Client: The target is a bacterial carboxymuconolactone decarboxylase-like domain-containing protein: MKSRIDSPATIVPDATQALQALGKALFASAEQAGIPKRTLFLAYLRASQINGDSVCVDLHSRNALATGESAERLLAVSAWRETQYFNDSERSTLALSEAVTRLNDRVDPVPDEIFNEAARHFDVQALATLIAGISTANLWNRLNVSTRQIVTVSESK

My starting nanobody, numbered sequentially, is: QLQLVESGGGLVQAGGSLRLSCTASGSGYDMGWFRQGPGKEREFVAYISYERGSTYYADSVKGRFTISRDNAKNTLYLQMNSLKSEDTAVYYCAALTYEYGFPGNVWGKGTRVTVSS

Structure prediction before any mutation:
């Protein structure tokens, strides 16, 4: 399958530099706020699965593995509610990622149950960082999906 | 980890030419060149897409610089002609990846180009 156009990230390089700076700032804020990298990648992976962005599903999975995540946990992310792989903090993060990703199809898209459970595990700075990160992941999902960017399968050697 | 190694920088007289190379440790990336002049911010020079091979140039280099790639060698090139003193900069190879969990450029260490009058 061929993309509709080259990636917006390539066509509009100044916008890409700004988005890269945003990503760096959020990564630094997450580290300062004590959000584990594996938790960020779980949230980003879940959003990318919901949005059908194969590029980001592949990348967030690879980034998670590079930080020591297990393949078994990554395979379980799409069914996280029905597994025992994820602790309460991770479960609250996955629920929040789903809600923030599905805003326009719900009456109360981020209900108090979901938001308050995340707030039990993350202070205000961490929670703001996590929500901004999920929102940024959604931004990139939109750019990739709307232009039909797909992951290129590398040949194993 | 994707690695980018630039080469080909040097000292050249105004009006002259240089060809920069960048070897990547992997394939499948949109790639390009950025530069940072003395006391300036890093600025876009040129990009070439992987899928289509389409090229994109900053206005300041159009007609003088040509970006190309050899996918068999995982190598990116920048042919710089009609060089001006304003082209003096450290030139960085870039590849579009998700380095910090989001899209952005992975950068090489840079290669210095000095254009003397």
């Amino acid at each position: 399958m061929k993309s509709r156009i080259d990636s917006p990230a390539t066509i509009v390089p100044d916008a890409t530099q700004a988005l890269q700076a945003l990503g760096k700032a959020l990564f630094a804020s997450a580290e300062q706020a004590g959000i584990p990298k594996r938790t960020l990648f779980l949230a980003y992976l879940r959003a990318s699965q919901i949005n059908g962005d194969s590029v980001c599903v592949d990348l967030h999975s690879r980034n998670a593995l590079a930080t020591g995540e297990s393949a078994e946990r990554l395979l379980a992310v799409s069914a996280w509610r029905e597994t025992q792989y994820f602790n309460d903090s991770e479960r609250s993060t996955l629920a929040l990622s789903e809600a923030v990703t599905r805003l326009n199809d719900r009456v109360d898209p981020v209900p108090d149950e979901i938001f308050n459970e995340a707030a039990r595990h993350f202070d205000v700075q961490a929670l703001a960082t996590l929500i901004a990160g999920i929102s940024t992941a959604n931004l990139w999902n939109r750019l990739n999906v709307s232009t039909r960017q797909i992951v290129t399968v590398s040949e194993s050697k | 980890q994707l690695q980018l190694v630039e080469s080909g920088g040097g000292l050249v007289q105004a009006g002259g030419s240089l060809r920069l190379s960048c070897t990547a440790s992997g394939s499948g990336y949109d790639m390009g060149w950025f530069r940072q002049g003395p006391g300036k911010e890093r600025e876009f020079v040129a990009y070439i897409s992987y899928e289509r091979g389409s090229t994109y140039y900053a206005d300041s280099v159009k007609g003088r610089f040509t970006i190309s790639r050899d996918n068999a060698k995982n190598t990116l090139y920048l042919q710089m002609n009609s060089l001006k003193s304003e082209d003096t900069a450290v030139y960085y190879c870039a590849a579009l990846t998700y380095e910090y969990g989001f899209p952005g450029n992975v950068w090489g260490k840079g290669t210095r180009v000095t254009v003397s009058s």

Consultant: Every structure and binding effect discussed here is a computed prediction, not a laboratory measurement.

Client: Binder R52 hydrogen-bonds along target S3 to I5 and forms a salt bridge with D6. Binder Y56 also bonds to D6, and N105's backbone to target Q20. Before I order R52Y, Y56W and N105H together, do they hurt binding?

Consultant: Yes, predicted binding suffers, so the starting design remains our template. Y52 keeps just a bond to the target's S3 backbone and contact with K2, while H105 adds contact with target T16. Neither Y52 nor W56 bonds to D6, which probably explains the loss, though no mutation is isolated.

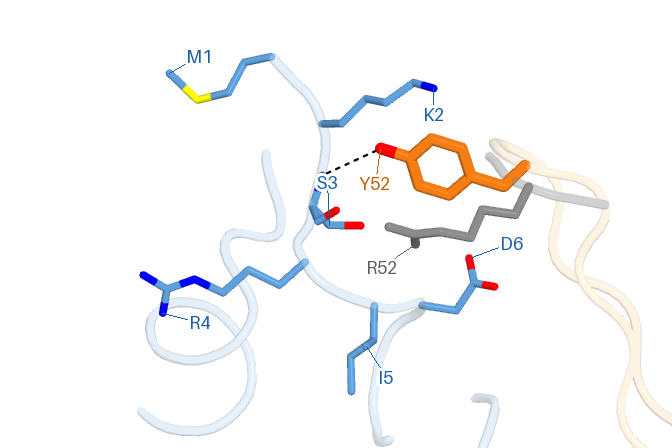
R52Y beside target S3 to D6, with the old side chain gray, the new one orange and target residues blue. Here and below, any dashes link polar atoms that lie close in one sampled model; some don't hold up in repeat predictions, and the text doesn't count them.

Client: Binder F102 nestles against target G23, Y44, T136, A137 and W140. Tighter or looser binding after F102P?

Consultant: Far looser, by prediction, with no reliable bound structure. Proline likely cannot fill the phenyl ring's space, and it may distort the loop.

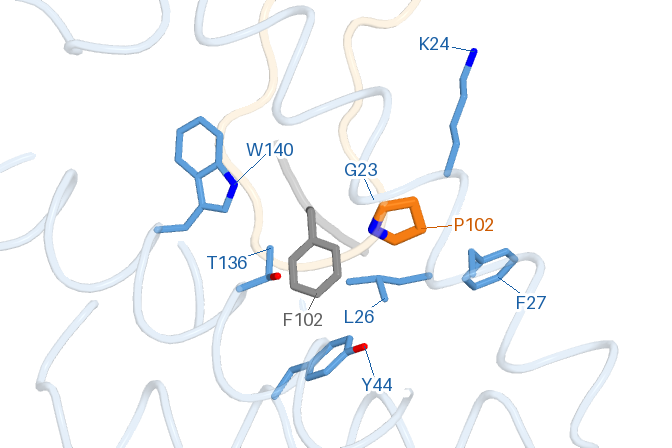
F102P, laid onto the template's pose, among target G23, Y44, T136 and W140.

Client: Binder Y98 rests on target V55 and L59. Is it correct to say that Y98R outperforms the template?

Consultant: Correct; it is predicted to bind better and becomes the template. R98 keeps the L59 contact, and binder F102 now reaches target F27. A flexible side chain may let the loop settle better.

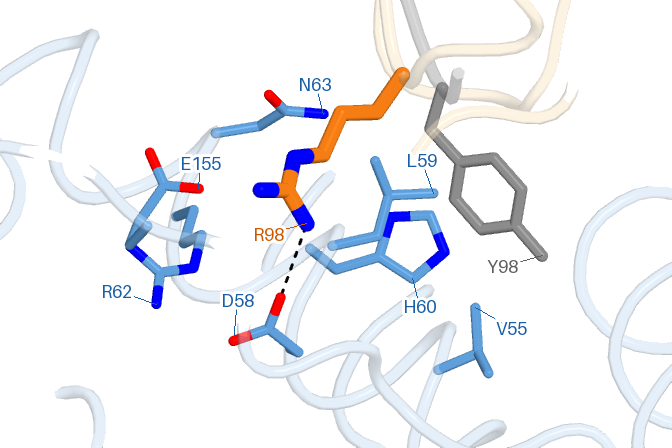
Y98R near target V55, L59 and N63.

Client: Binder M31 has no stable contact, G101 only grazes the target around F27 and F41, and N105 has its backbone bond to target Q20. Would ordering M31E, G101F and N105Y cost me binding?

Consultant: No, they are predicted to help, and all three carry forward. F101 lies against target F27, L40, F41 and Y44, and its backbone bonds to H60. Y105 adds target P13, T16 and Q17, while E31 stays unengaged. Burying the new rings plausibly drives the gain, but their shares are unknown.

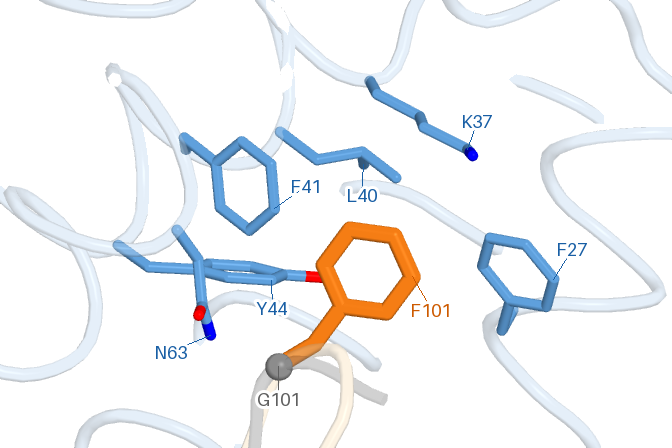
G101F among target F27, L40, F41 and Y44.

Client: Binder L96 touches target A9. Tighter or looser after L96N?

Consultant: Neither, really, in the model, so L96 stays. N96 hydrogen-bonds to target T10, perhaps offsetting the lost nonpolar contact.

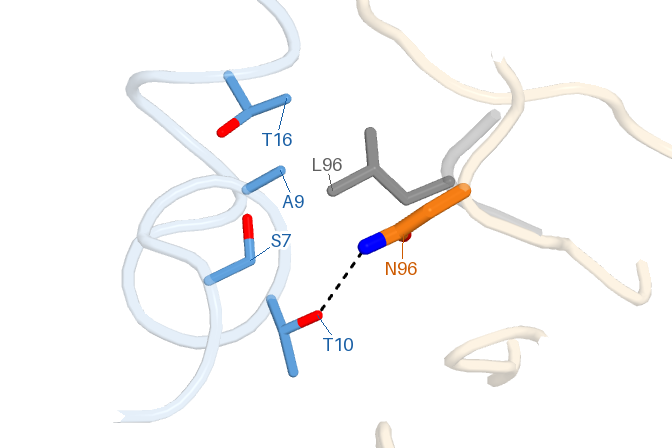
L96N near target A9 and T10.

Client: Binder S27 just brushes target S154. Does S27N outperform the template?

Consultant: No; predicted performance is on par, and the template stands. N27 makes no lasting contact, suggesting a peripheral position.

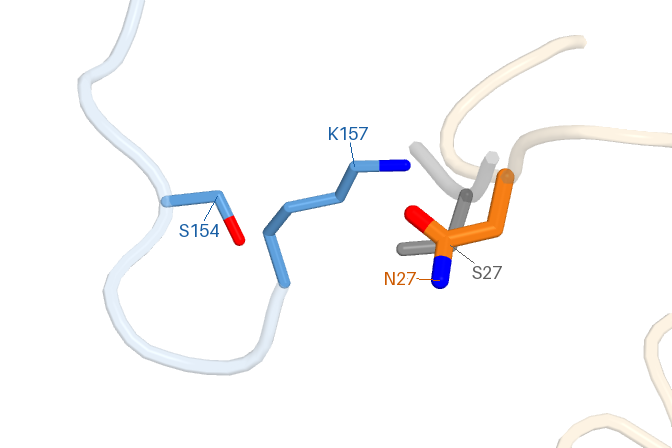
S27N near target S154 and K157.

Client: Binder F102 now touches target H60 and G133 as well as its original partners. Before F102N goes on the order sheet, does it hurt?

Consultant: Yes, predicted binding suffers badly, and no dependable pose emerges. As with proline, the likely problem is removing a large hydrophobic ring from this pocket.

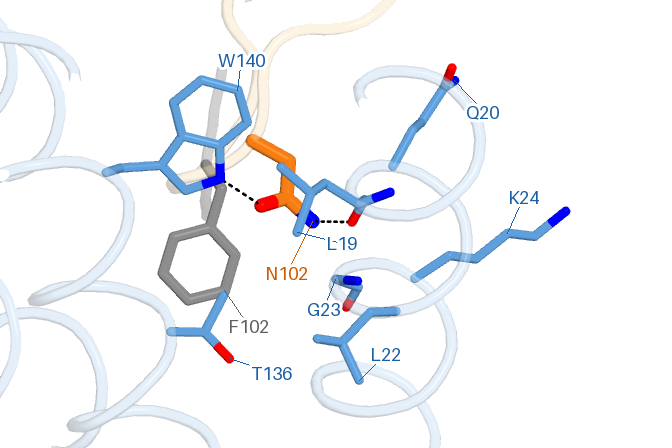
F102N among target G23, T136 and W140.

Client: Binder G104 hardly reaches target Q20. Tighter or looser with G104Y?

Consultant: Looser, the prediction says. Y104 leans on Q20, but binder P103 loses target L59. The bulky ring may shift the loop, costing more than it adds.

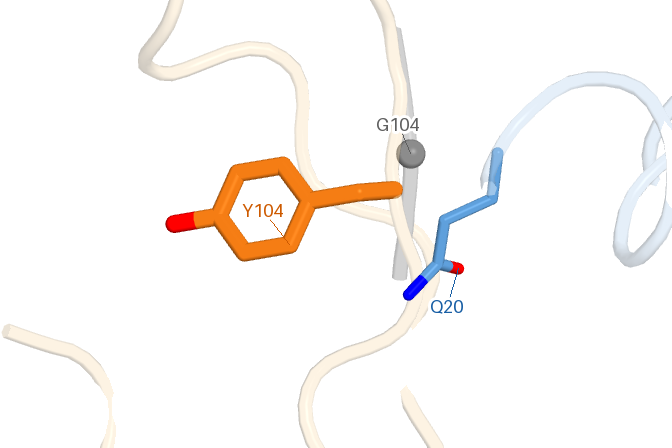
G104Y beside target Q20.

Client: Binder G28 skims target T152, and E99's backbone bonds to target N63. Is it fair to say that G28A with E99R beats the template?

Consultant: No; the variant is predicted to underperform. A28 has no stable partner, R99 bonds to the target's K157 backbone instead of N63, and binder F101 loses its bond to target H60. Disturbed loop anchoring is plausible, although either mutation could be responsible.

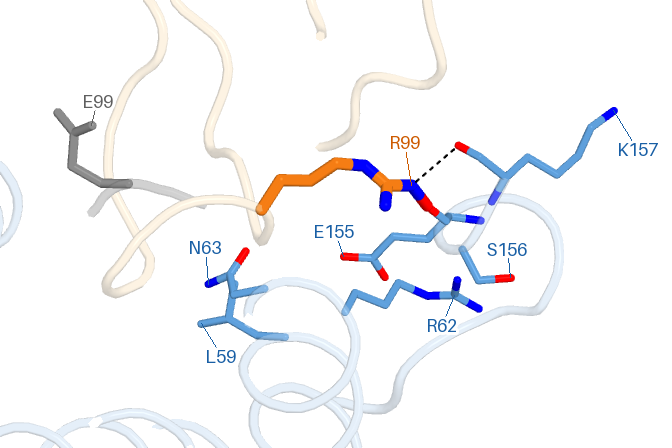
E99R near target N63 and K157, with the old binder laid onto the new pose.

Client: Binder Y100's backbone bonds to target N63, F101 covers the target's F27 patch, and Y105 lies along target P13, T16 and Q17. Before I order Y100G, F101Y and Y105F, do they hurt?

Consultant: No, the set is essentially neutral in the model, and the template stays. G100 keeps the backbone bond and F105 the packing. Y101 gives up target L40 and Y44 but hydrogen-bonds to K37. Retaining rings at 101 and 105 may be enough.

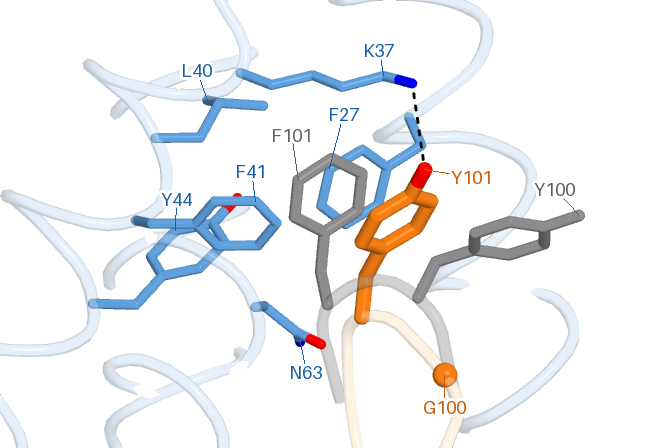
F101Y and Y100G near target F27, K37, F41 and N63.

Client: Binder Y47 sits against target T10. Tighter or looser after Y47T?

Consultant: Tighter, as modelled, making this the template. T47 bonds to the T10 backbone and touches target P13, while the backbones of binder R42 and F44 gain bonds to target Q17 and D14. The smaller residue probably lets the nanobody's framework approach more closely.

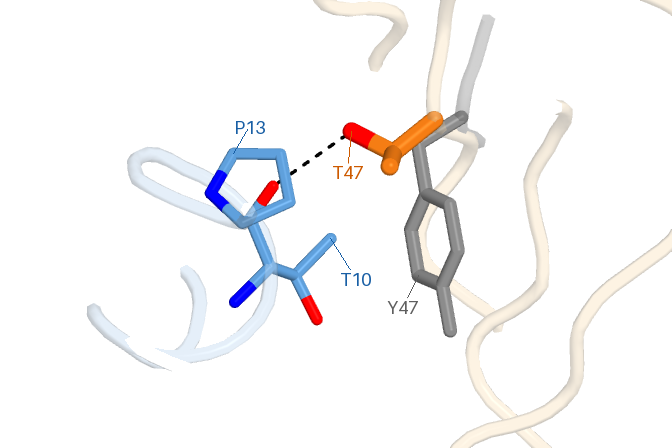
Y47T beside target T10 and P13.

Client: Binder Y50 has no consistent partner on the target. Is it correct to say that the Y50W variant outperforms the template?

Consultant: Incorrect; the two are predicted to be on par, so Y50 stays. W50 finds no lasting contact either, and binder R52 slips off target K2, apparently at little cost.

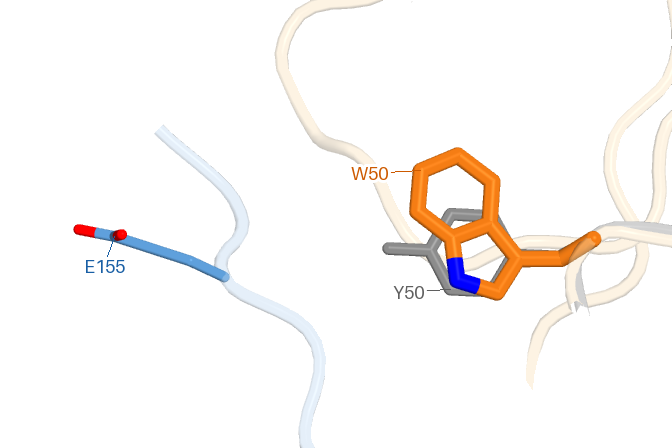
Y50W near target E155.

Client: Binder R98 contacts target V55, L59 and N63, while G104 still only grazes target Q20. Before I order R98E with G104S, tell me: does the pair hurt binding?

Consultant: No, predicted binding actually improves, and both are kept. E98 retains L59, S104 hydrogen-bonds to Q20, and binder Y100 gains target G23 and K24. Serine may fit where tyrosine seems too large, though neither mutation can take sole credit. Positive charge at 98 appears unnecessary.

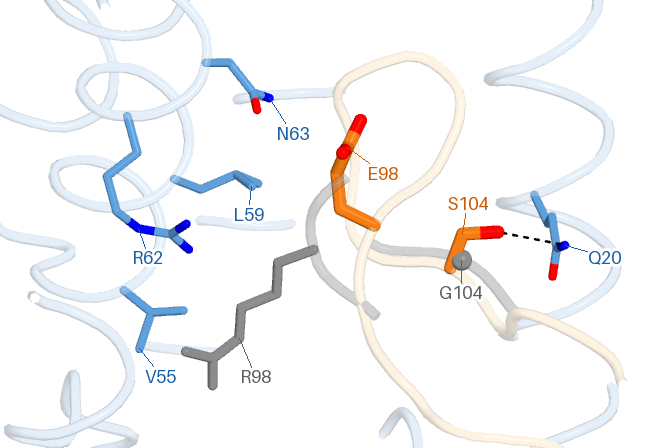
R98E and G104S near target Q20, V55, L59 and N63.

Client: Binder Y100 now lies on target G23, K24 and F27, and binder F101 on target F27, K37, L40 and F41. Tighter or looser after Y100G with F101G?

Consultant: Looser, in the model. G100 scarcely meets the target, and G101 offers only a backbone bond to target N63. Since Y100G is tolerated in the earlier variant with a ring at 101, losing F101 is the likelier cause, although Y100 has more contacts to lose in this template.

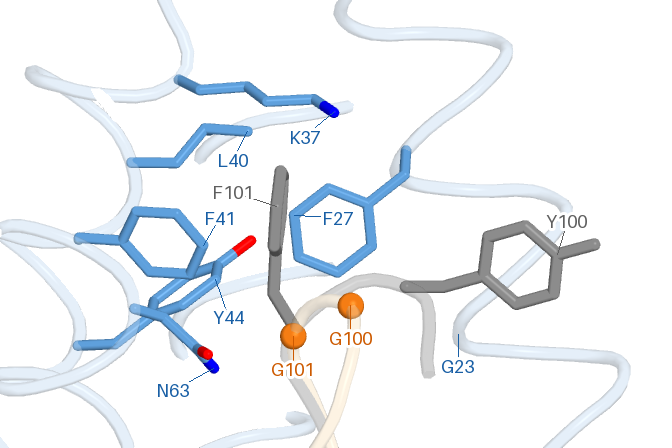
F101G and Y100G near target G23, F27, L40 and F41.

Client: Binder F101 covers that same patch, and Y105 rests on target P13 and T16 and bonds to the A9 backbone. Is it correct that F101G with Y105H outperforms the template?

Consultant: Incorrect; it is expected to underperform. G101 merely skims the patch. H105 keeps T16 and bonds to target Q17 but lets go of A9 and P13. Reduced hydrophobic burial is a reasonable explanation, and both mutations may contribute.

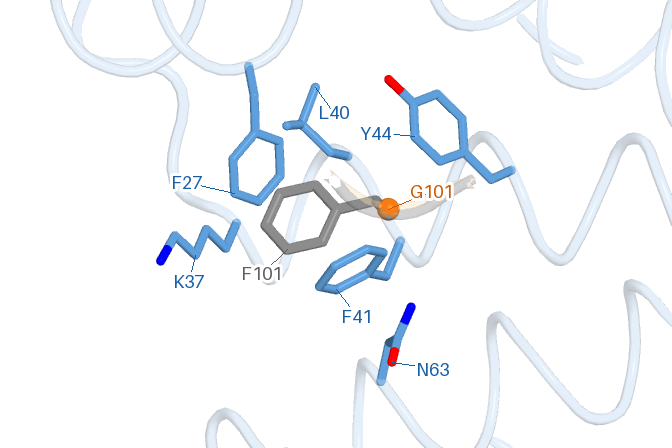
F101G near target F27, K37, L40 and F41.

Client: Binder E51 hydrogen-bonds to target S3, and binder P103 sits against target L59 and W140. Before E51K and P103A go on the order sheet, do they hurt?

Consultant: Yes, computed binding suffers. K51 leaves S3, and A103 holds only W140. Binder R52 also loses its bonds to the target's R4 and I5 backbone, and binder S104 its bond to target Q20. Both regions seem to loosen, so the blame cannot be assigned to one mutation.

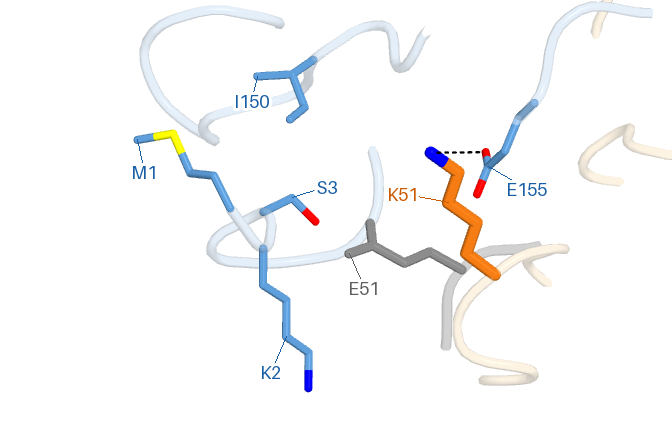
E51K near target K2, S3 and I150.

Client: Binder F101 still contacts target F27, K37, L40 and F41. Tighter or looser after F101Y alone?

Consultant: Neither, really, by prediction, so F101 stays. Y101 touches the same residues, suggesting that the ring does the work and the hydroxyl adds little.

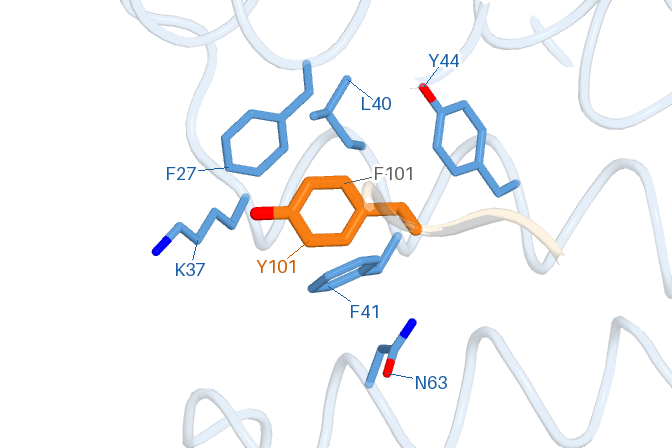
F101Y among target F27, K37, L40 and F41.

Client: Which design comes out best overall?

Consultant: The current template, which carries M31E, Y47T, Y98E, G101F, G104S and N105Y. It is predicted to bind far better than the start, with a confidently modelled interface. Its sequence is: QLQLVESGGGLVQAGGSLRLSCTASGSGYDEGWFRQGPGKEREFVATISYERGSTYYADSVKGRFTISRDNAKNTLYLQMNSLKSEDTAVYYCAALTEEYFFPSYVWGKGTRVTVSS

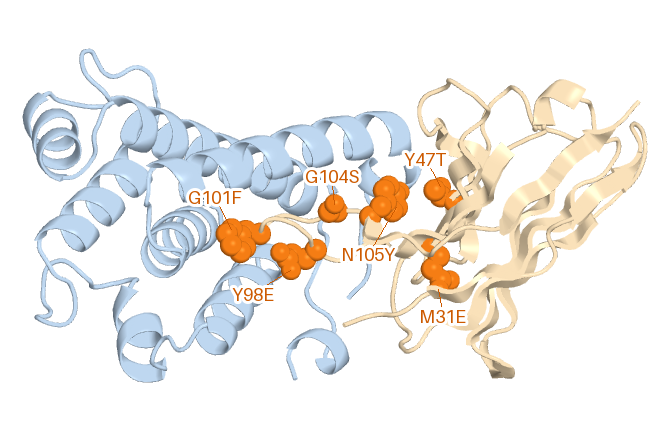
The whole final complex, with the target pale blue, the binder pale orange and the side chains that differ from the start as orange spheres.

Client: What does this target want from a binder?

Consultant: Above all, the predictions favor phenylalanine at binder position 102, in the pocket by target Y44 and W140. They also favor phenylalanine or tyrosine at 101, against target F27, L40 and F41, and at 105, along target P13 and T16. Small hydroxyl-bearing residues suit 47 and 104, bonding to target T10 and Q20. The favored designs keep binder E51, R52 and Y56 bonded to the target's S3 to D6 stretch, and binder P103 on target L59 and W140, though that evidence comes from combined mutations.

The predictions argue against proline or asparagine at 102, glycine at 101, bulk at 104, and breaking the polar network around target S3 and D6. Binder positions 27, 50 and 96 tolerate the mutations tried, and 98 appears to accept a long side chain of either charge.